Nanobody design against a Geomicrobium DUF3221 protein

Target, the DUF3221 domain-containing protein from unclassified Geomicrobium: MRILLPLILIIFLAACNDDDLSIFSGNVTEITSANNNFKWVYVEQENEGNEDETTIIFSVPPEMHEEIEVGDDITVYYDEYVGRNDSLPPQQFGVERIEFTGN

Starting nanobody, numbered sequentially along the chain: QVQLVESGGGSVQAGGSLRLSCAASGSISFILSMGWYRQAPGKQRELVAAITDSGIIFYADFVKGRFTISRDNAKNTVYLQMNSLKPEDTAVYYCKAAIVLESSDTGYDDYWGQGTQVTVSS

Computed backbone of the complex, before any changes:
Amino acid sequence: MRILLPLILIIFLAACNDDDLSIFSGNVTEITSANNNFKWVYVEQENEGNEDETTIIFSVPPEMHEEIEVGDDITVYYDEYVGRNDSLPPQQFGVERIEFTGN
Amino acid sequence: QVQLVESGGGSVQAGGSLRLSCAASGSISFILSMGWYRQAPGKQRELVAAITDSGIIFYADFVKGRFTISRDNAKNTVYLQMNSLKPEDTAVYYCKAAIVLESSDTGYDDYWGQGTQVTVSS
């Protein structure tokens, strides 16, 4: 499957208002299970100067996470106004689209 | 100033229903989103449901179709209809809104209600 999909550019599935979406790009460092076949996807972005990495944990619904693997470079498009849990790292909701950027 | 006032909490038996309401008032220019969080004793506060100005509706994974969020824009009010309640739903429920104040140029802040207790007994 992964090898047979070199054209995996996961395109938006619905009419989204892209002007309102926030963007976060990084490397998938961990994936853990959540309820209802959702996944927590840990995405780490390297900060300039290598002082700190920023990690956001995204709540990813079943239809989006089956092709995501630890080590993938992805870009997450999300509606920040949906909200987040203020854990460390924060758990962000509102994922609308995921693109694979390092593949 | 902005004020969020929740109502509708209480005690019910498992399988019961409650409807929460939250009204925003004050010097509001624009509401970007309204939603509900909950916090059980000793637990982290977690998002339950949200509705955005653009019409996006979100539900946390544990909701499983049991709750319905809705909004009355004319009243700056958000509702949470909670059906098929379980003991695990016992928590203080907080309203949250992302609001642009009339005094603000371009920014928004998050505002929180004081919380309303929901208790579900078996």
């Amino acid at each position: 499957m992964r090898i047979l999909l070199p054209l995996i550019l996961i395109i938006f599935l619905a009419a989204c208002n892209d002007d309102d979406l926030s963007i976060f790009s990084g490397n998938v460092t961990e994936i853990t299970s959540a309820n209802n076949n959702f996944k927590w996807v840990y995405v780490e972005q390297e900060n300039e100067g290598n002082e700190d990495e920023t990690t956001i944990i995204f709540s990813v619904p079943p239809e989006m996470h089956e092709e995501i693997e630890v080590g993938d470079d992805i870009t997450v498009y999300y509606d920040e106004y949906v909200g987040r849990n203020d854990s460390l790292p924060p758990q962000q909701f509102g994922v609308e689209r995921i693109e694979f950027t390092g593949n | 100033q902005v004020q969020l006032v929740e109502s509708g909490g209480g005690s019910v038996q498992a399988g019961g229903s409650l409807r929460l309401s939250c009204a925003a008032s004050g010097s509001i220019s624009f509401i970007l989103s309204m939603g509900w969080y909950r916090q059980a004793p000793g637990k982290q506060r977690e998002l339950v449901a949200a509705i955005t100005d653009s019409g996006i509706i979100f539900y946390a994974d544990f909701v499983k179709g049991r709750f319905t969020i809705s909004r009355d824009n004319a009243k700056n009010t958000v509702y949470l209809q909670m059906n098929s309640l379980k003991p695990e739903d016992t928590a203080v429920y907080y309203c949250k809104a992302a609001i642009v104040l009339e005094s603000s140029d371009t920014g928004y802040d998050d505002y929180w209600g004081q919380g309303t207790q929901v208790t579900v007994s078996s």

All structures and binding changes here were computed by a model that assessed predicted interfaces, and none was measured.

Design 1. T52R, in CDR2, was predicted to weaken binding greatly relative to the starting nanobody, which served as the reference. The binder's Thr52 had rested against target Tyr81 and Val82, and with arginine there the complex could not be placed reliably. A long, charged side chain probably fit poorly where a compact one had met these aromatic and aliphatic groups. The change was dropped.

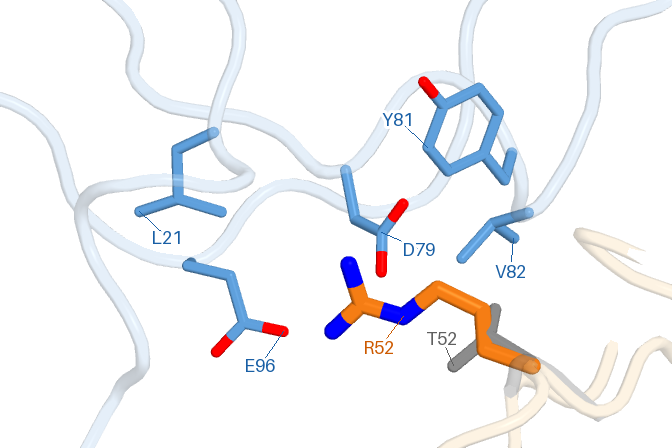
T52R overlaid on the earlier pose near target Asp79, Tyr81, Val82 and Glu96, with the old side chain gray, the new one orange and target residues blue. In every panel, a dashed line is a polar contact in that particular model; the text follows the consensus of the predictions, so the two can differ.

Design 2. With L32I in CDR1, computed binding went down sharply, and the reference stayed as it was. Binder Leu32 had packed against target Tyr81, whereas the isoleucine variant had no dependable binding geometry. The two residues are equally large and similarly hydrophobic, so shape was the likely cause: isoleucine branches next to the backbone and may have crowded the loop.

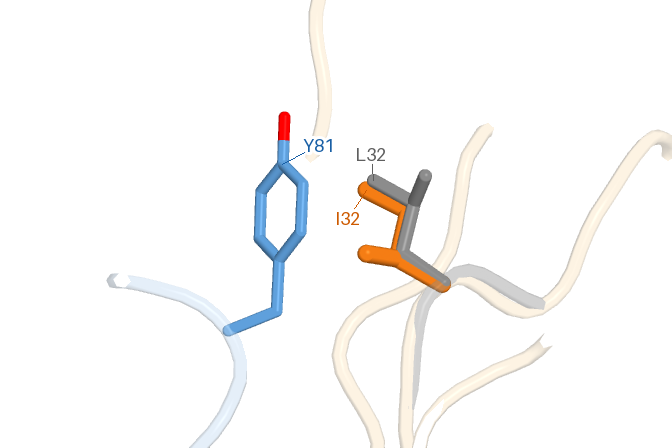
L32I superimposed on the earlier pose beside target Tyr81.

Design 3. I56V, in CDR2, left predicted affinity about the same and was not adopted. Binder Ile56 had leaned on target Asp79, while the shorter valine only grazed target Asp79, Val82 and Glu96. A hydrocarbon offers a carboxylate neither a hydrogen bond nor an opposite charge, so the original contact may have been worth little.

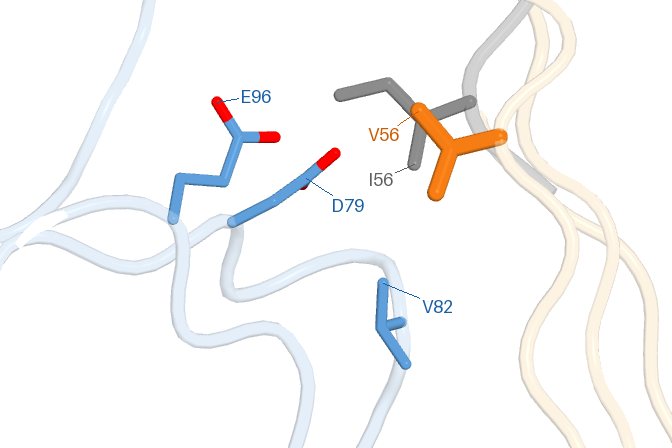
I56V with target Asp79, Val82 and Glu96.

Design 4. K96S, at the base of CDR3, gave a predicted loss and was discarded. Binder Lys96 had made only glancing contact with target Tyr81 and Gly83, yet the serine variant could not be docked with confidence. Such light contacts did not explain the result, though the lysine's reach or its positive charge near an acidic target may have mattered.

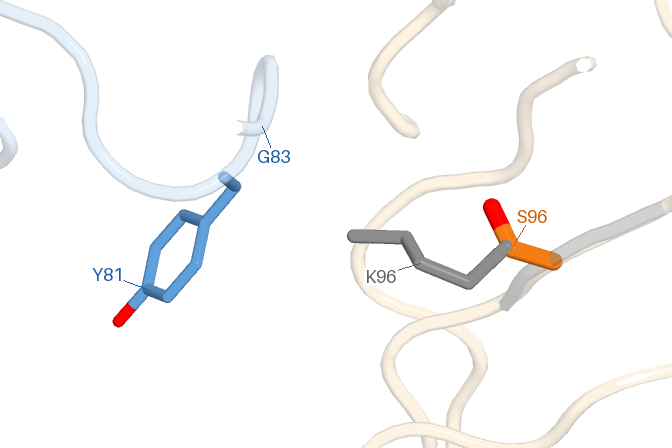
K96S placed on the earlier pose with target Tyr81 and Gly83.

Design 5. I56N in CDR2 and K96I in CDR3 were made together, and the predicted effect was strongly negative. In the reference, binder Ile56 met target Asp79 and binder Lys96 brushed target Tyr81 and Gly83. The variant gave no trustworthy arrangement to compare with these. Removing the lysine may have contributed, as design 4 suggested, but the two changes could not be separated. Neither was kept.

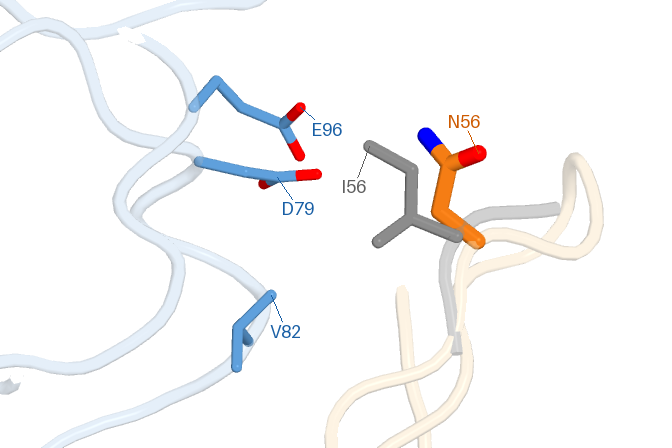
I56N overlaid on the earlier pose near target Asp79, Val82 and Glu96.

Design 6. L32G, in CDR1, made no appreciable difference to computed binding. Glycine gave up the leucine's contact with target Tyr81, and the nanobody shifted. Binder Ser33 moved its packing from target Tyr81 to Val82, and binder Tyr37 moved its hydrogen bond from the backbone of target Arg84 to that of Val82. Binder Ser54 gained a hydrogen bond to target Glu96, while binder Gln44 left target Ser87. The new contacts apparently offset the lost ones, which suggested that isoleucine had hurt through its own shape more than through the absence of leucine. The reference kept Leu32.

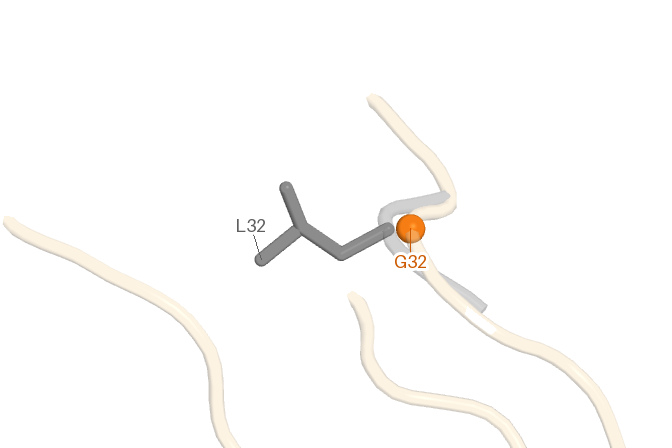
L32G, with the old binder superimposed on the new pose.

Design 7. Predicted affinity decreased steeply with I56K in CDR2, and the change was dropped. Binder Ile56 had lain against target Asp79, so a lysine might have been expected to form a salt bridge, but no reliable complex emerged. Its length, or the cost of partly burying its charge, may have outweighed any attraction.

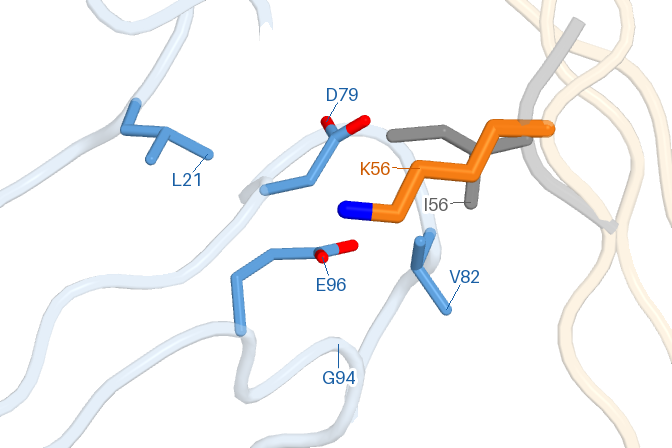
I56K set onto the earlier pose among target Asp79, Val82, Gly94 and Glu96.

Design 8. The CDR2 pair S54W and F58Y produced a large predicted loss. Binder Ser54 had just reached target Asp79, and binder Phe58 had packed against target Val82 and Phe93. After the changes, the nanobody's placement was uncertain. Tryptophan adds much more bulk than a tyrosine hydroxyl does, but this design alone could not assign the loss to either. The starting nanobody remained the reference.

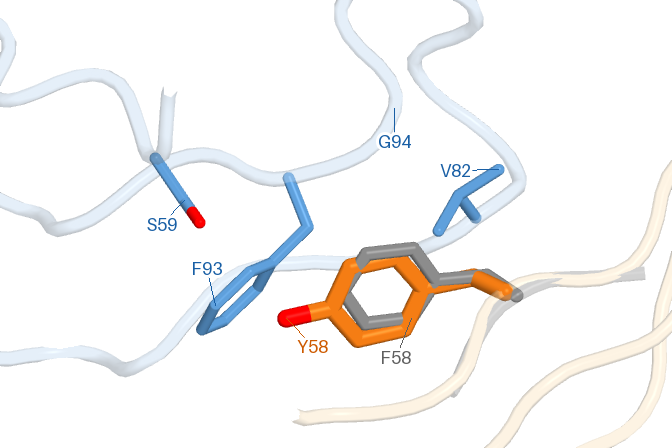
F58Y overlaid on the earlier pose with target Ser59, Val82, Phe93 and Gly94.

Design 9. T106D, in CDR3, was predicted to strengthen binding, and this design became the reference. Neither threonine nor aspartate at binder position 106 made a persistent contact with the target, so the contacts did not explain the gain. An indirect effect on the loop's conformation was possible.

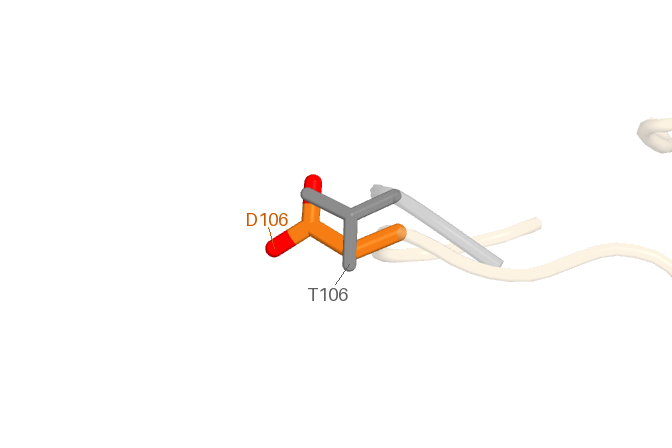
Close-up of T106D in the binder.

Design 10. With I56G in CDR2, computed binding went up. The isoleucine's contact with target Asp79 disappeared, and glycine made no lasting contact of its own. Binder Phe58 traded target Phe93 for Gly94, and binder Asp61 gained packing against target Ala34. Binder Leu47 lost its contact with target Val82, as did binder Thr52 with target Tyr81. Removing the side chain may have let CDR2 settle in a way that trimming it to valine had not, which would also fit the poor result with lysine. The new reference carried I56G and T106D.

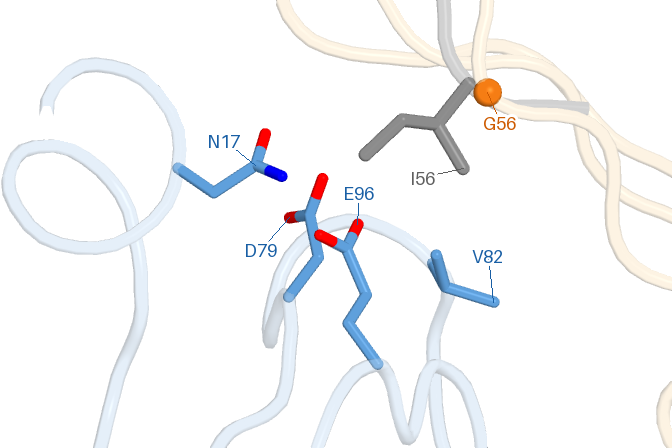
I56G with target Asn17, Asp79, Val82 and Glu96.

Design 11. The predicted effect of F58V, in CDR2, was strongly negative. The ring of binder Phe58 had spanned target Val82, Gly94 and Glu96, and the valine variant found no well-defined position on the target. Valine is hydrophobic but was probably too short to cover that surface. Phenylalanine was retained.

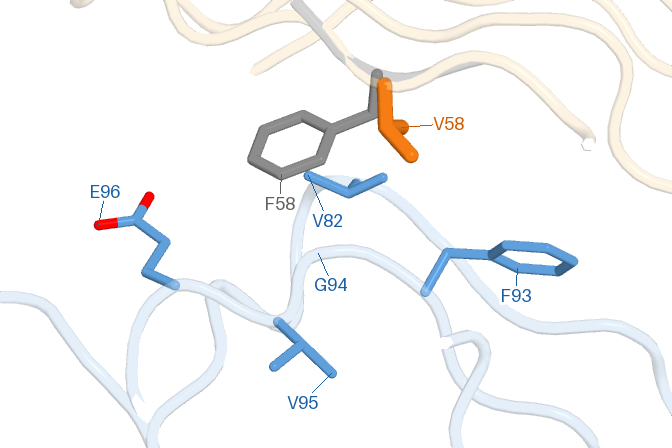
F58V superimposed on the earlier pose near target Val82, Phe93, Gly94 and Glu96.

Design 12. A50G, in CDR2, was predicted to weaken binding severely and was not carried forward. The methyl group of binder Ala50 had sat against target Val82, and without it the modelled complex was unreliable. Glycine may have left a cavity at a snug hydrophobic contact, or loosened the strand that supports CDR2.

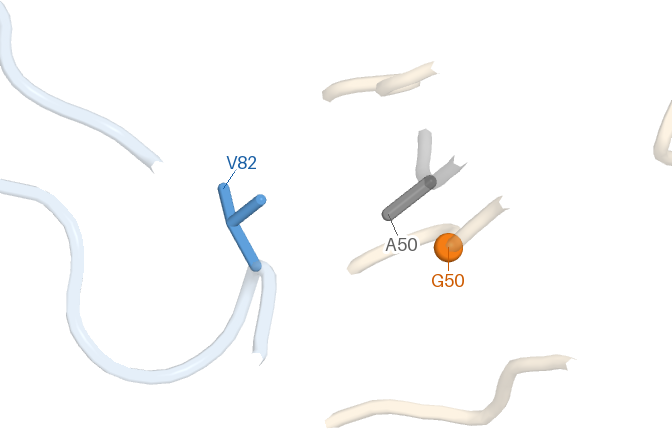
A50G beside target Val82.

Design 13. When F58Y in CDR2 was combined with E102A in CDR3, predicted affinity increased. Binder Tyr58 kept the ring's packing against target Val82 and Gly94 and formed a hydrogen bond to target Glu96, where phenylalanine had only packed. Binder Leu47 also gained contact with target Val82 and Gly83. Binder position 102 had no stable contact before or after. The new hydrogen bond was a plausible cause, but removing a negative charge could also have helped against an acidic target, and neither change was tested alone. The contrast with design 8 cast suspicion on S54W, although the backgrounds differed. Both F58Y and E102A joined the reference.

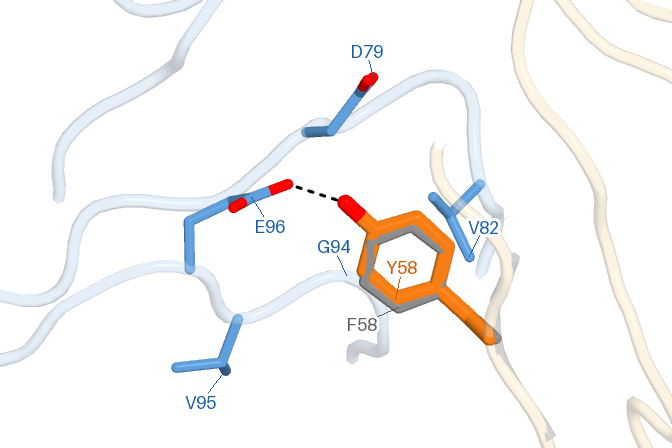
F58Y with target Asp79, Val82, Gly94, Val95 and Glu96.

Design 14. Y59M, in CDR2, brought a predicted loss, so Tyr59 stayed. Both tyrosine and methionine only skimmed target Phe38. Elsewhere, binder Tyr37 gained packing against target Arg84, while binder Asp61 lost a hydrogen bond to target Asn35. The tyrosine ring may have helped hold the segment bearing Asp61 in place, a role that flexible methionine would fill less well.

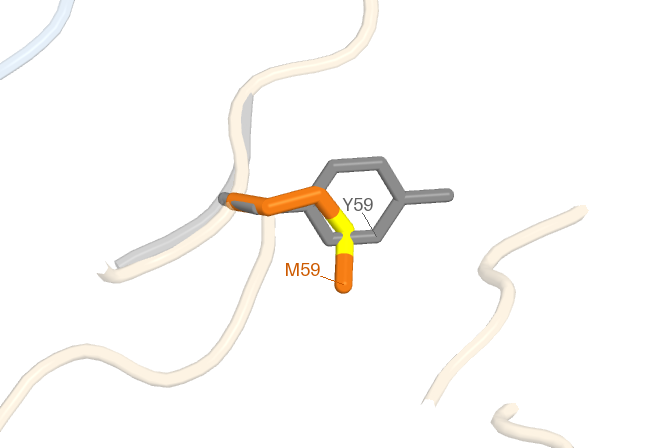
Close-up of Y59M in the binder.

Design 15. S33I in CDR1 and A50V in CDR2 together sent computed binding far down. Binder Ser33 had packed against target Tyr81 and hydrogen-bonded to its backbone, and binder Ala50 had met target Val82. The variant could not be positioned with any certainty. Isoleucine lacks the serine hydroxyl, and both changes added branched bulk at close quarters, so either or both could have been responsible. The pair was discarded.

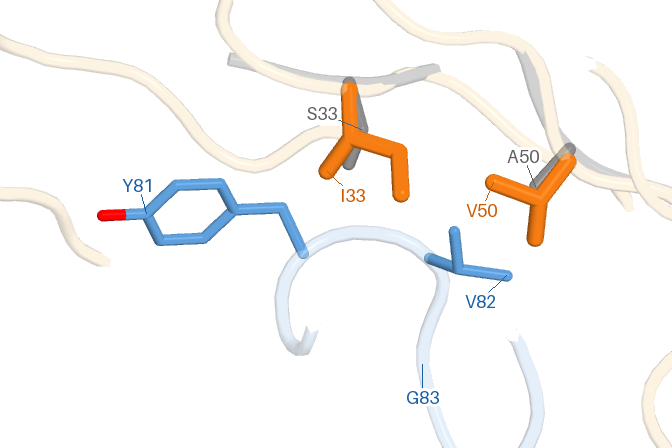
S33I and A50V overlaid on the earlier pose with target Tyr81, Val82 and Gly83.

Design 16. For Y108V, in CDR3, the predicted effect was roughly neutral. Binder Tyr108 had hydrogen-bonded to target Glu80 and packed against target Tyr81. Valine lost the hydrogen bond but kept the packing, and binder Ala98 also came into contact with target Tyr81. Either the bond had contributed little or the added packing made up for it. The reference kept Tyr108.

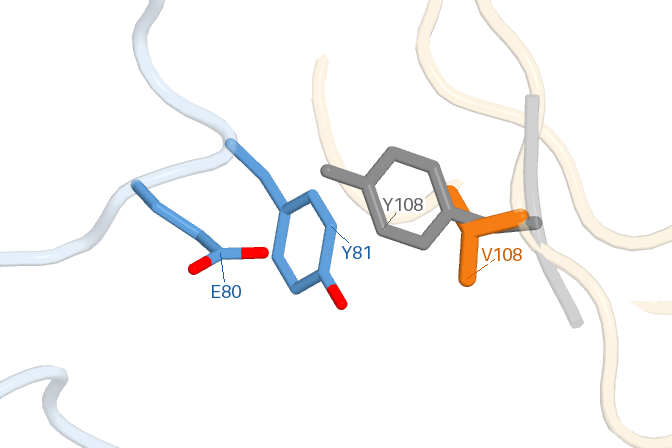
Y108V with target Glu80 and Tyr81.

Design 13 was the best overall, carrying I56G, F58Y, E102A and T106D. Its predicted binding was far stronger than that of the starting nanobody, and its interface was modelled with confidence.

Final sequence: QVQLVESGGGSVQAGGSLRLSCAASGSISFILSMGWYRQAPGKQRELVAAITDSGGIYYADFVKGRFTISRDNAKNTVYLQMNSLKPEDTAVYYCKAAIVLASSDDGYDDYWGQGTQVTVSS

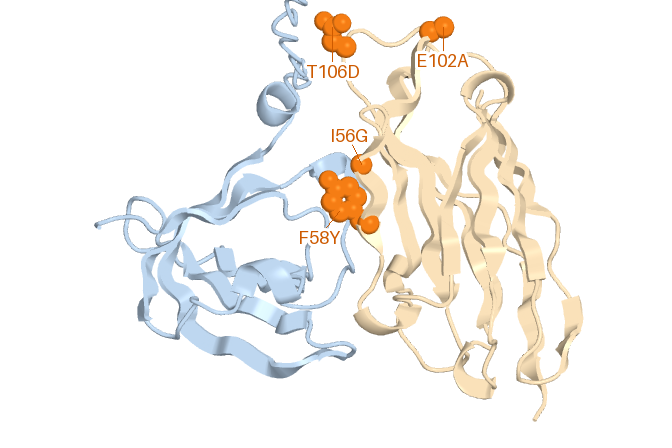
The whole final complex, with the target pale blue, the binder pale orange and the side chains that differ from the start as orange spheres.

The predictions favored a binder that fitted closely along the target from Glu80 to Ser87, especially around Tyr81 and Val82. In the final design, binder Leu32, Ser33 and Tyr108 packed against target Tyr81, and binder Ser33 and Lys96 hydrogen-bonded to its backbone. Binder Leu47, Ala50 and Tyr58 surrounded target Val82. In the binder's framework, Tyr37 hydrogen-bonded to the backbone of target Arg84, and the backbone of Leu47 to target Asn85. Binder Asp61 held a separate target patch formed by Ala34, Asn35, Asn36 and Phe38. These framework positions were never varied, so their importance was inferred only from contacts.

Among the binder positions tested, the predictions favored an aromatic ring at 58, where tyrosine could also bond to target Glu96, along with alanine at 50, compact threonine at 52, glycine at 56, tyrosine at 59 and lysine at 96. Small, polar Ser33 suited its contacts, though it was never changed alone. Away from the interface, Asp106 was favored and Ala102 was part of a favorable pair. Glycine at 32 and valine at 108 were tolerated without gain. The predictions argued against long positive side chains at 52 and 56 despite the nearby acids, against isoleucine at 32, and against shrinking the side chains at 50, 58 or 96. Added bulk at 33, 50 or 54 also looked worth avoiding, although that evidence came only from paired changes.